Client: An arginine on one of the target's strands meets both a strand and a loop of my 64-residue minibinder. The target is the tRNA methyltransferase MnmD from Alcaligenaceae.

Target: MSAPYVPLTPAVVDFDADGKLHHAESGDVYPLHAGSFSDREHVFLRGNGLPERWRGCDVFTICETGFGLGLNFLGLWQAWRQDPQRPSALHVVSMEAHPFTLADLSALLARYAPASLAGLARHLVEQWPTLLPGLHRLEFENGAVTLTLGFGDAQVLAPRLDARVDAFFLDAYTPEPDPGTRSAPLLRALAQLAASGATLAAGVGTEALRRALQDAGFDA

Starting binder: MKKYKDRLLFYIDGELYELEIDEDGNAKIIRIDDTHPVNIKNDDFDMSYEEAIERAKKLLEENR

Co-folded model of the target and the binder:
């Protein structure tokens, strides 16, 4: 064993006096207000040209950084179900350093997931793994939709992946002022996973991010 | 619909395994021939079968 076991620190949820959800460890307000799902769909799904780009593909693979409540995954799964020209298989790999406990995930999805996703959210909760570091495989739709859920630091996990990714969702990425520190190794690892013609969308698009992506090997 | 409580992936002596944990919390390690398009790279996680089982038990105890 070349690397020691590093225990996970699960997300610790806290509601402020206004009922807004905070990620207690980071202090960030999680934006679960009205319209939040539609904004995410526009940024990530449409930003990667989906669903149109997956039509005609037999298999389509998506890599996400920052799983959170899984709303991007649930949205992808719903879009796949609704598209008669969908690929035969949709595979999602997502990495999360601070996954929610089962109890918190269940309560938060019941409270904040759009009603249209409630059934899919229940399936996700039913399969939520024990919070062990590493790569967990979750299967849905008899294997036609899969989620490979990486619990741990994306900078550690991404270099260990063997995949050809058609679309990237950079949800929890925060660019560093110095691109040569934490973000550059992660972006280089992601670039090595990119299939021909891969696309990328980010929750926060900055010039610093665009340059970091170019330096890592993406054709931004 | 068949539920797997956990399907954690790793290599032992160059062979791919998954850790399965049942509803009662019992752990076992199963060799798999996985052709899934998203996988892990074969690396230097070489351990004996007995070490893998003991690590799985320790991980479960530490994360309870």
């Amino acid at each position: 064993m070349s690397a020691p076991y590093v225990p996970l620190t699960p997300a610790v949820v806290d509601f402020d006096a206004d009922g807004k959800l905070h990620h207690a460890e980071s202090g960030d307000v999680y934006p679960l207000h009205a319209g939040s799902f539609s904004d995410r769909e526009h940024v990530f799904l449409r930003g990667n040209g989906l669903p149109e780009r997956w039509r005609g593909c037999d298999v389509f693979t998506i890599c996400e950084t920052g799983f959170g409540l899984g709303l991007n995954f649930l949205g992808l799964w719903q879009a796949w179900r609704q598209d008669p020209q969908r690929p035969s298989a949709l595979h999602v790999v997502s990495m999360e350093a601070h996954p929610f406990t089962l109890a918190d995930l269940s309560a938060l999805l019941a409270r904040y997931a759009p009603a249209s996703l409630a059934g899919l959210a229940r399936h996700l909760v039913e399969q939520w793994p024990t919070l062990l570091p590493g790569l967990h495989r979750l299967e849905f739709e008899n294997g036609a939709v899969t989620l490979t859920l990486g619990f741990g630091d994306a900078q550690v996990l991404a270099p260990r992946l063997d995949a050809r990714v058609d679309a990237f969702f950079l949800d929890a990425y925060t660019p560093e002022p110095d691109p040569g520190t934490r973000s550059a190794p992660l972006l280089r690892a992601l670039a090595q996973l990119a299939a021909s013609g891969a696309t990328l969308a980010a929750g926060v698009g900055t010039e610093a991010l665009r340059r970091a992506l170019q330096d890592a090997g993406f054709d931004a | 619909m068949k539920k797997y409580k956990d399907r954690l992936l790793f290599y032992i002596d160059g062979e791919l395994y998954e850790l399965e944990i049942d509803e009662d919390g019992n752990a076992k390690i199963i060799r798999i021939d996985d052709t899934h398009p998203v996988n892990i790279k074969n690396d230097d996680f070489d351990m004996s079968y007995e070490e893998a089982i003991e690590r799985a038990k320790k991980l479960l105890e530490e994360n309870r």

Consultant: That is target R137, which pairs backbones with binder R7 and contacts binder D34, H36 and V38. All structures and outcomes here are computed predictions, not measurements.

Client: Does the P37A, N63D variant improve binding?

Consultant: No, a large regression is predicted. Binder loop residue P37 rests against target H91, while helical N63 only grazes target L131 and L132. The variant cannot be placed reliably. Losing proline may loosen the loop, but neither edit can be blamed alone.

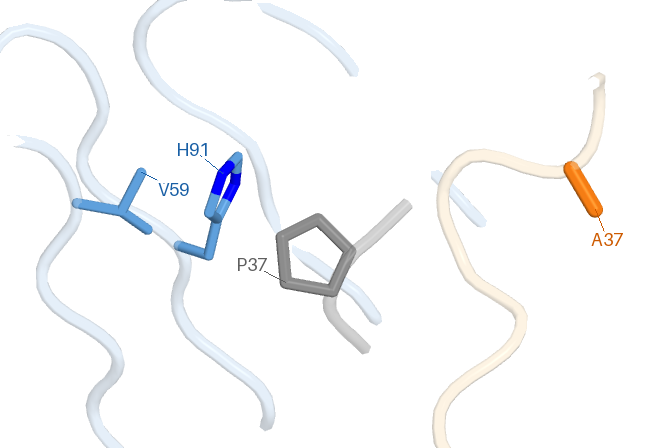
P37A overlaid on the earlier pose near target V59 and H91, with the old side chain gray, the new orange and the target blue. The close-ups each come from a single predicted structure, whose polar contacts are dashed; only those that persist from model to model count as bonds in the text.

Client: What is the binding consequence of N26E?

Consultant: Essentially unaltered binding is expected. Neither side chain at this position on the binder's third strand keeps contact with the target. The starting design remains the incumbent.

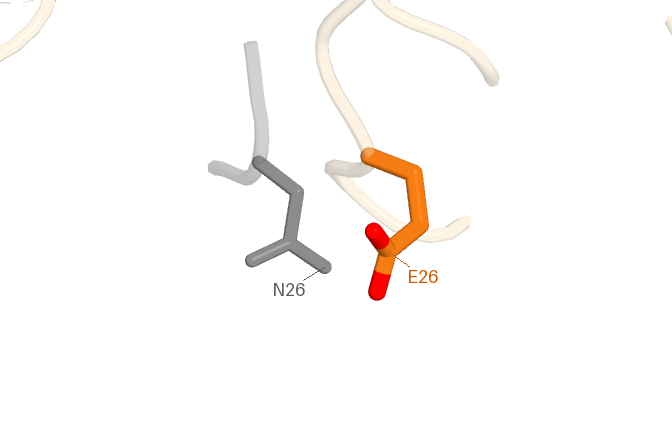
N26E, with no target residue near enough to draw.

Client: What happens to affinity with V38S?

Consultant: Predicted affinity falls. The binder's loop valine nestles against target V93, T148 and A163, and its backbone hydrogen-bonds to R137. With serine, no dependable pose emerges; it is probably too small and polar for that patch.

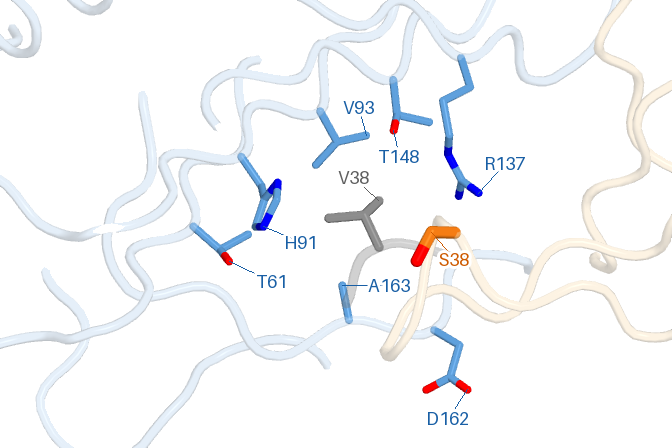
V38S overlaid on the earlier pose, near target V93, R137, T148 and A163.

Client: Would F10Y with N42E be a stronger or weaker candidate?

Consultant: Stronger, by prediction, and it becomes the incumbent. Neither binder position, 10 on the first strand or 42 in the loop, holds a steady target contact before or after. The contacts don't explain the gain, and neither edit can claim it.

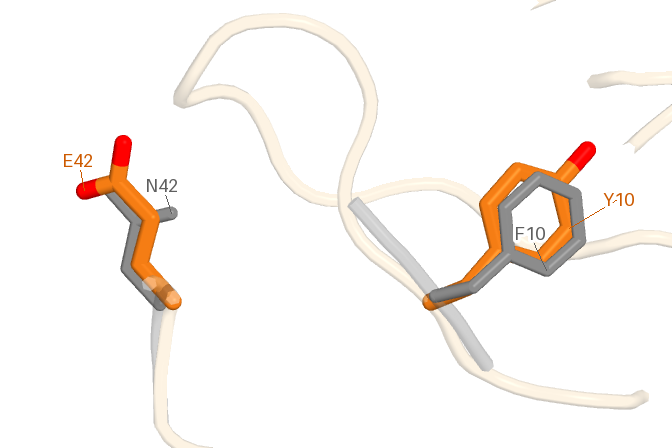
F10Y and N42E, with no target residue close enough to show.

Client: Is D44L better, worse or a tie?

Consultant: Far better, as modelled, and it is carried forward. The binder's loop aspartate has no lasting contact. Leucine packs against target G134, L135, L157 and R160, and pairs backbones with target A3. Burying a nonpolar side chain in this largely hydrophobic patch plausibly drives the gain. Binder L9 also gains packing on target L135 and R137, though binder K41 loses a hydrogen bond to target P159.

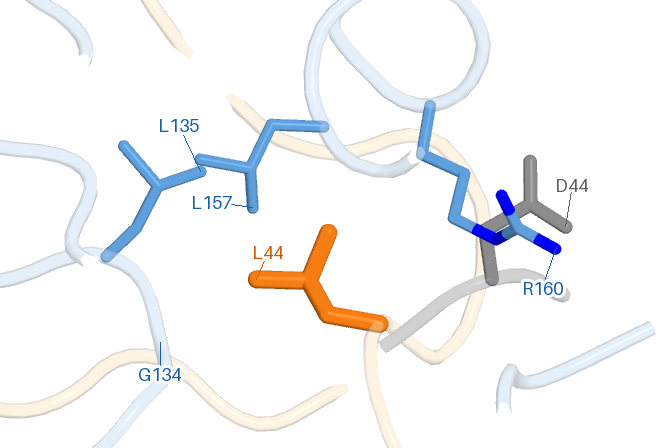
D44L, with the old binder overlaid on the new pose, beside target G134, L135, L157 and R160.

Client: Is E42D an improvement?

Consultant: No, a predicted regression. In the incumbent, binder E42 now hydrogen-bonds to the backbone of target M1 and leans on R160. Aspartate keeps both contacts, but binder L44 loses target L135 and binder F45 loses target V156. The shorter side chain may tug the loop out of position.

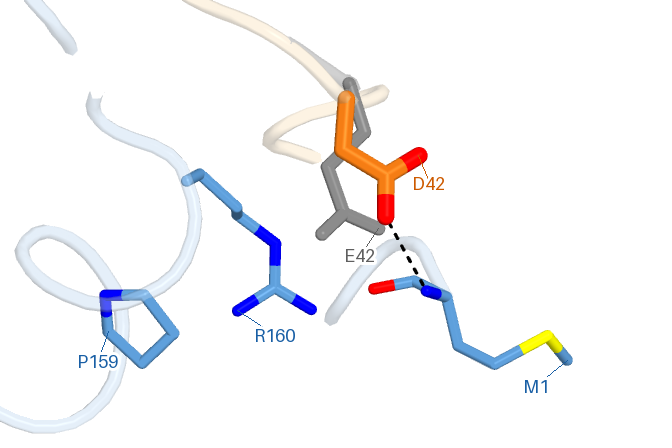
E42D beside target M1, P159 and R160.

Client: How would you summarise the effect of D6K?

Consultant: Reduced binding is predicted. D6, on the binder's first strand, packs against target T130 and hydrogen-bonds to its side chain and backbone. Lysine trades these for a bond to the backbone of target W128, perhaps because it is too long to engage T130.

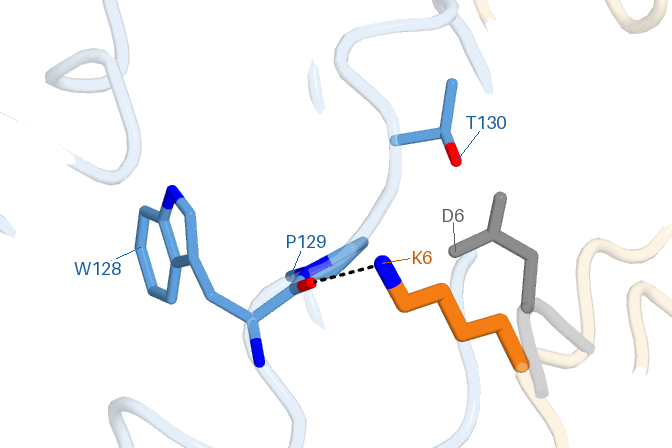
D6K beside target W128, P129 and T130.

Client: Where does affinity go with D43E?

Consultant: Computed affinity rises, giving a new incumbent. Binder loop residue D43 touches target S2 and bonds through its backbone to target R160, whereas glutamate only brushes them. Neighbouring binder E42, however, gains a salt bridge to R160. That may outweigh losing binder D34's salt bridge to target R137 and binder I40's packing on target L135.

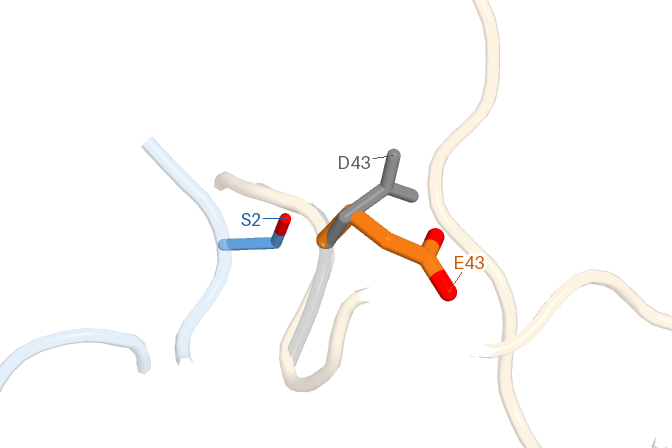
D43E beside target S2.

Client: Would D6E make a stronger or weaker candidate?

Consultant: Much weaker, the prediction suggests. Glutamate keeps the hydrogen bonds to target T130 and adds packing on P129, so local contacts don't explain it. Elsewhere, the binder's D34 and I40 contacts return, but its N39 loses a bond to target R137 and its E42 loses the salt bridge. The extra length may shift the binder.

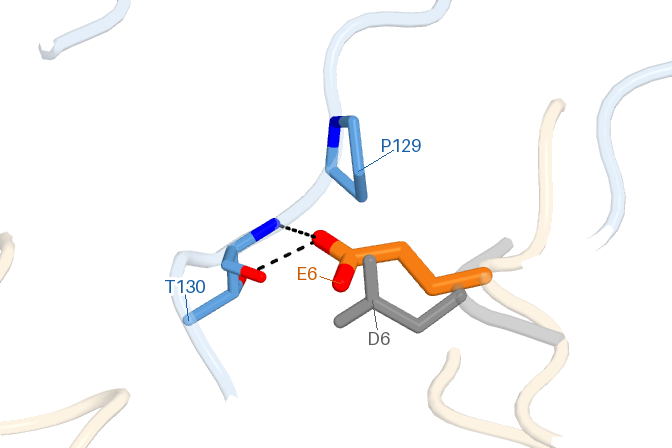
D6E beside target P129 and T130.

Client: How would you tag D6E together with L8V?

Consultant: Far worse than the incumbent, as modelled. Binder E6 again holds target T130. On the same binder strand, L8 lies against target L132, G134 and H136, and valine no longer reaches L132. Binder H36 also loses contacts with target H91 and T146. Since D6E alone fares far worse too, valine's share is unclear.

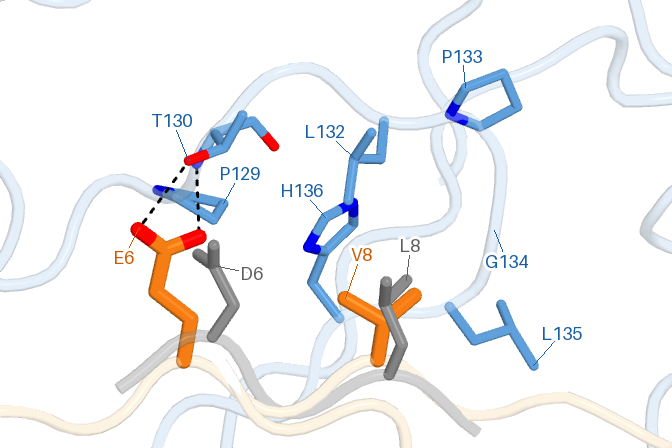
L8V and D6E near target T130, L132, G134 and H136.

Client: Does D46S improve binding?

Consultant: No, a large regression is expected. Binder loop residue D46 pairs backbones with target A3, packs against P4 and hydrogen-bonds to the backbone of Y5. Serine keeps only the A3 pairing, suggesting that the carboxylate helps secure the target's N-terminal stretch.

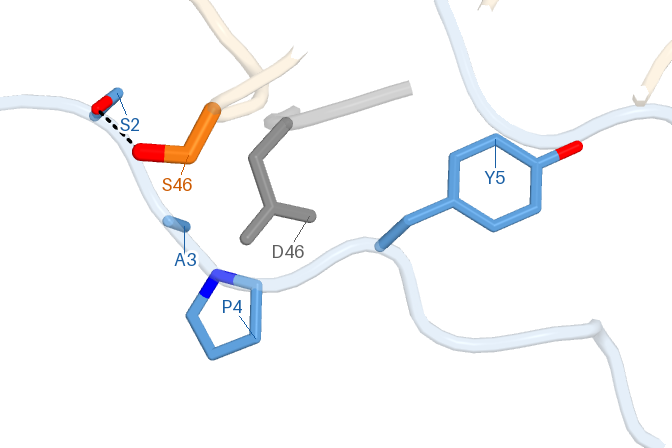
D46S beside target S2, A3, P4 and Y5.

Client: What does L9W mean for binding?

Consultant: Sharply reduced binding, by prediction. Binder strand residue L9 pairs backbones with target L135 and packs against both L135 and R137. Tryptophan keeps the pairing and the R137 contact but loses the L135 packing. Binder R7 and N39 also lose contacts with target R137, so the bulky ring may disturb that arginine's surroundings.

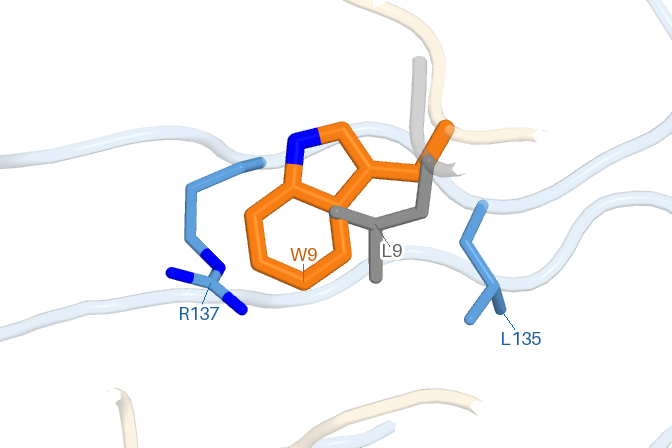
L9W beside target L135 and R137.

Client: What happens to affinity when V38I is introduced?

Consultant: Modelled affinity falls. Isoleucine retains valine's contacts with target V93, T148 and R137 and adds T61, H91 and V92, while binder E42 loses its salt bridge to target R160. More contacts need not mean a better fit: the extra carbon may nudge the loop aside.

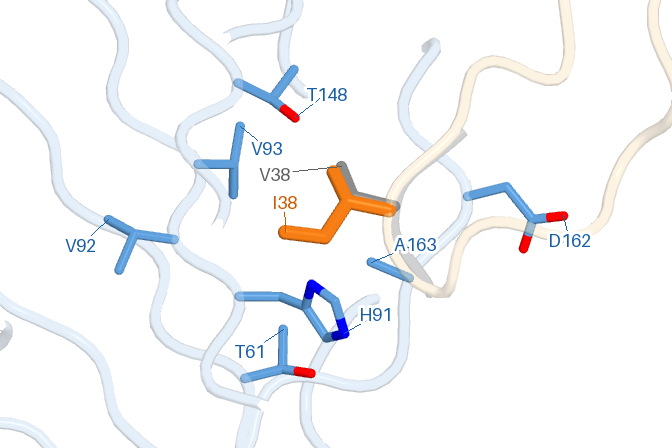
V38I among target T61, H91, V92, V93 and T148.

Client: Is L8Q a stronger or weaker candidate?

Consultant: Much weaker, as computed. Glutamine still touches target L132 and H136 but loses G134. Binder D6 loses its bond to the backbone of target T130, and binder R7 its packing on target R137 and E139. A polar amide in leucine's place probably unsettles the strand.

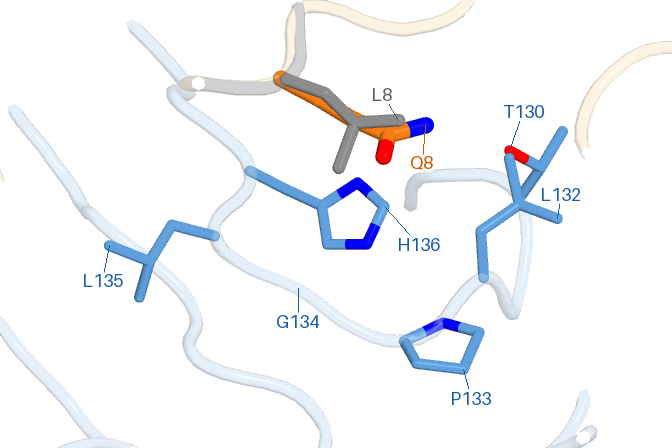
L8Q near target T130, L132, G134 and H136.

Client: Better, worse or tie for D6S?

Consultant: A predicted tie, so the incumbent stays. Of aspartate's contacts with target T130, serine keeps only the bond to the backbone, while binder K5 gains a backbone pairing with T130. Set beside lysine and glutamate, this suggests that shortness matters more here than negative charge.

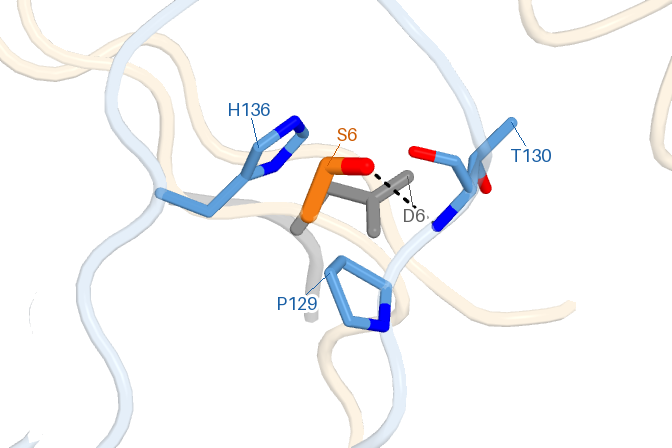
D6S beside target P129, T130 and H136.

Client: Which design comes out best overall?

Consultant: The one carrying F10Y, N42E, D43E and D44L. It is predicted to bind far better than the start, with a confidently modelled interface.

Final binder: MKKYKDRLLYYIDGELYELEIDEDGNAKIIRIDDTHPVNIKEELFDMSYEEAIERAKKLLEENR

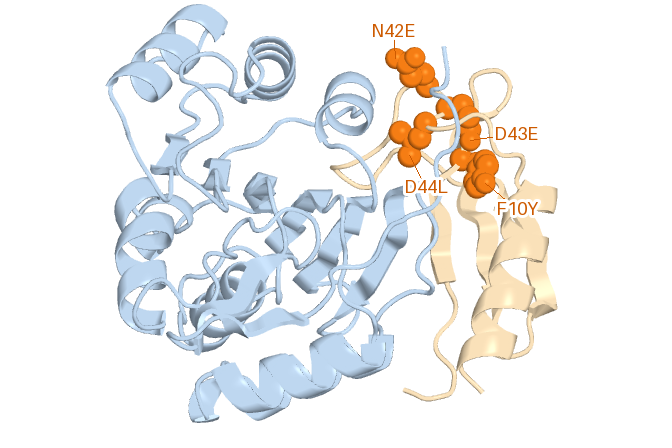
The final complex, with the target pale blue, the binder pale orange and the side chains that differ from the start as orange spheres.

Client: So what does this target want from a binder?

Consultant: The predictions favor a binder strand paired with target L135 and R137, bearing a short polar residue at 6 and leucines at 8 and 9. In the binder's loop, they favor valine at 38, leucine at 44 for the patch around target L135 and L157, and aspartate at 46 for the target's N-terminal stretch. They also prefer glutamate to aspartate at binder 42 and 43, near target R160.

They disfavor long side chains at binder 6, glutamine at 8, tryptophan at 9, serine at 46, and either shrinking or enlarging 38. Keeping binder P37 looks prudent, though its role is never isolated.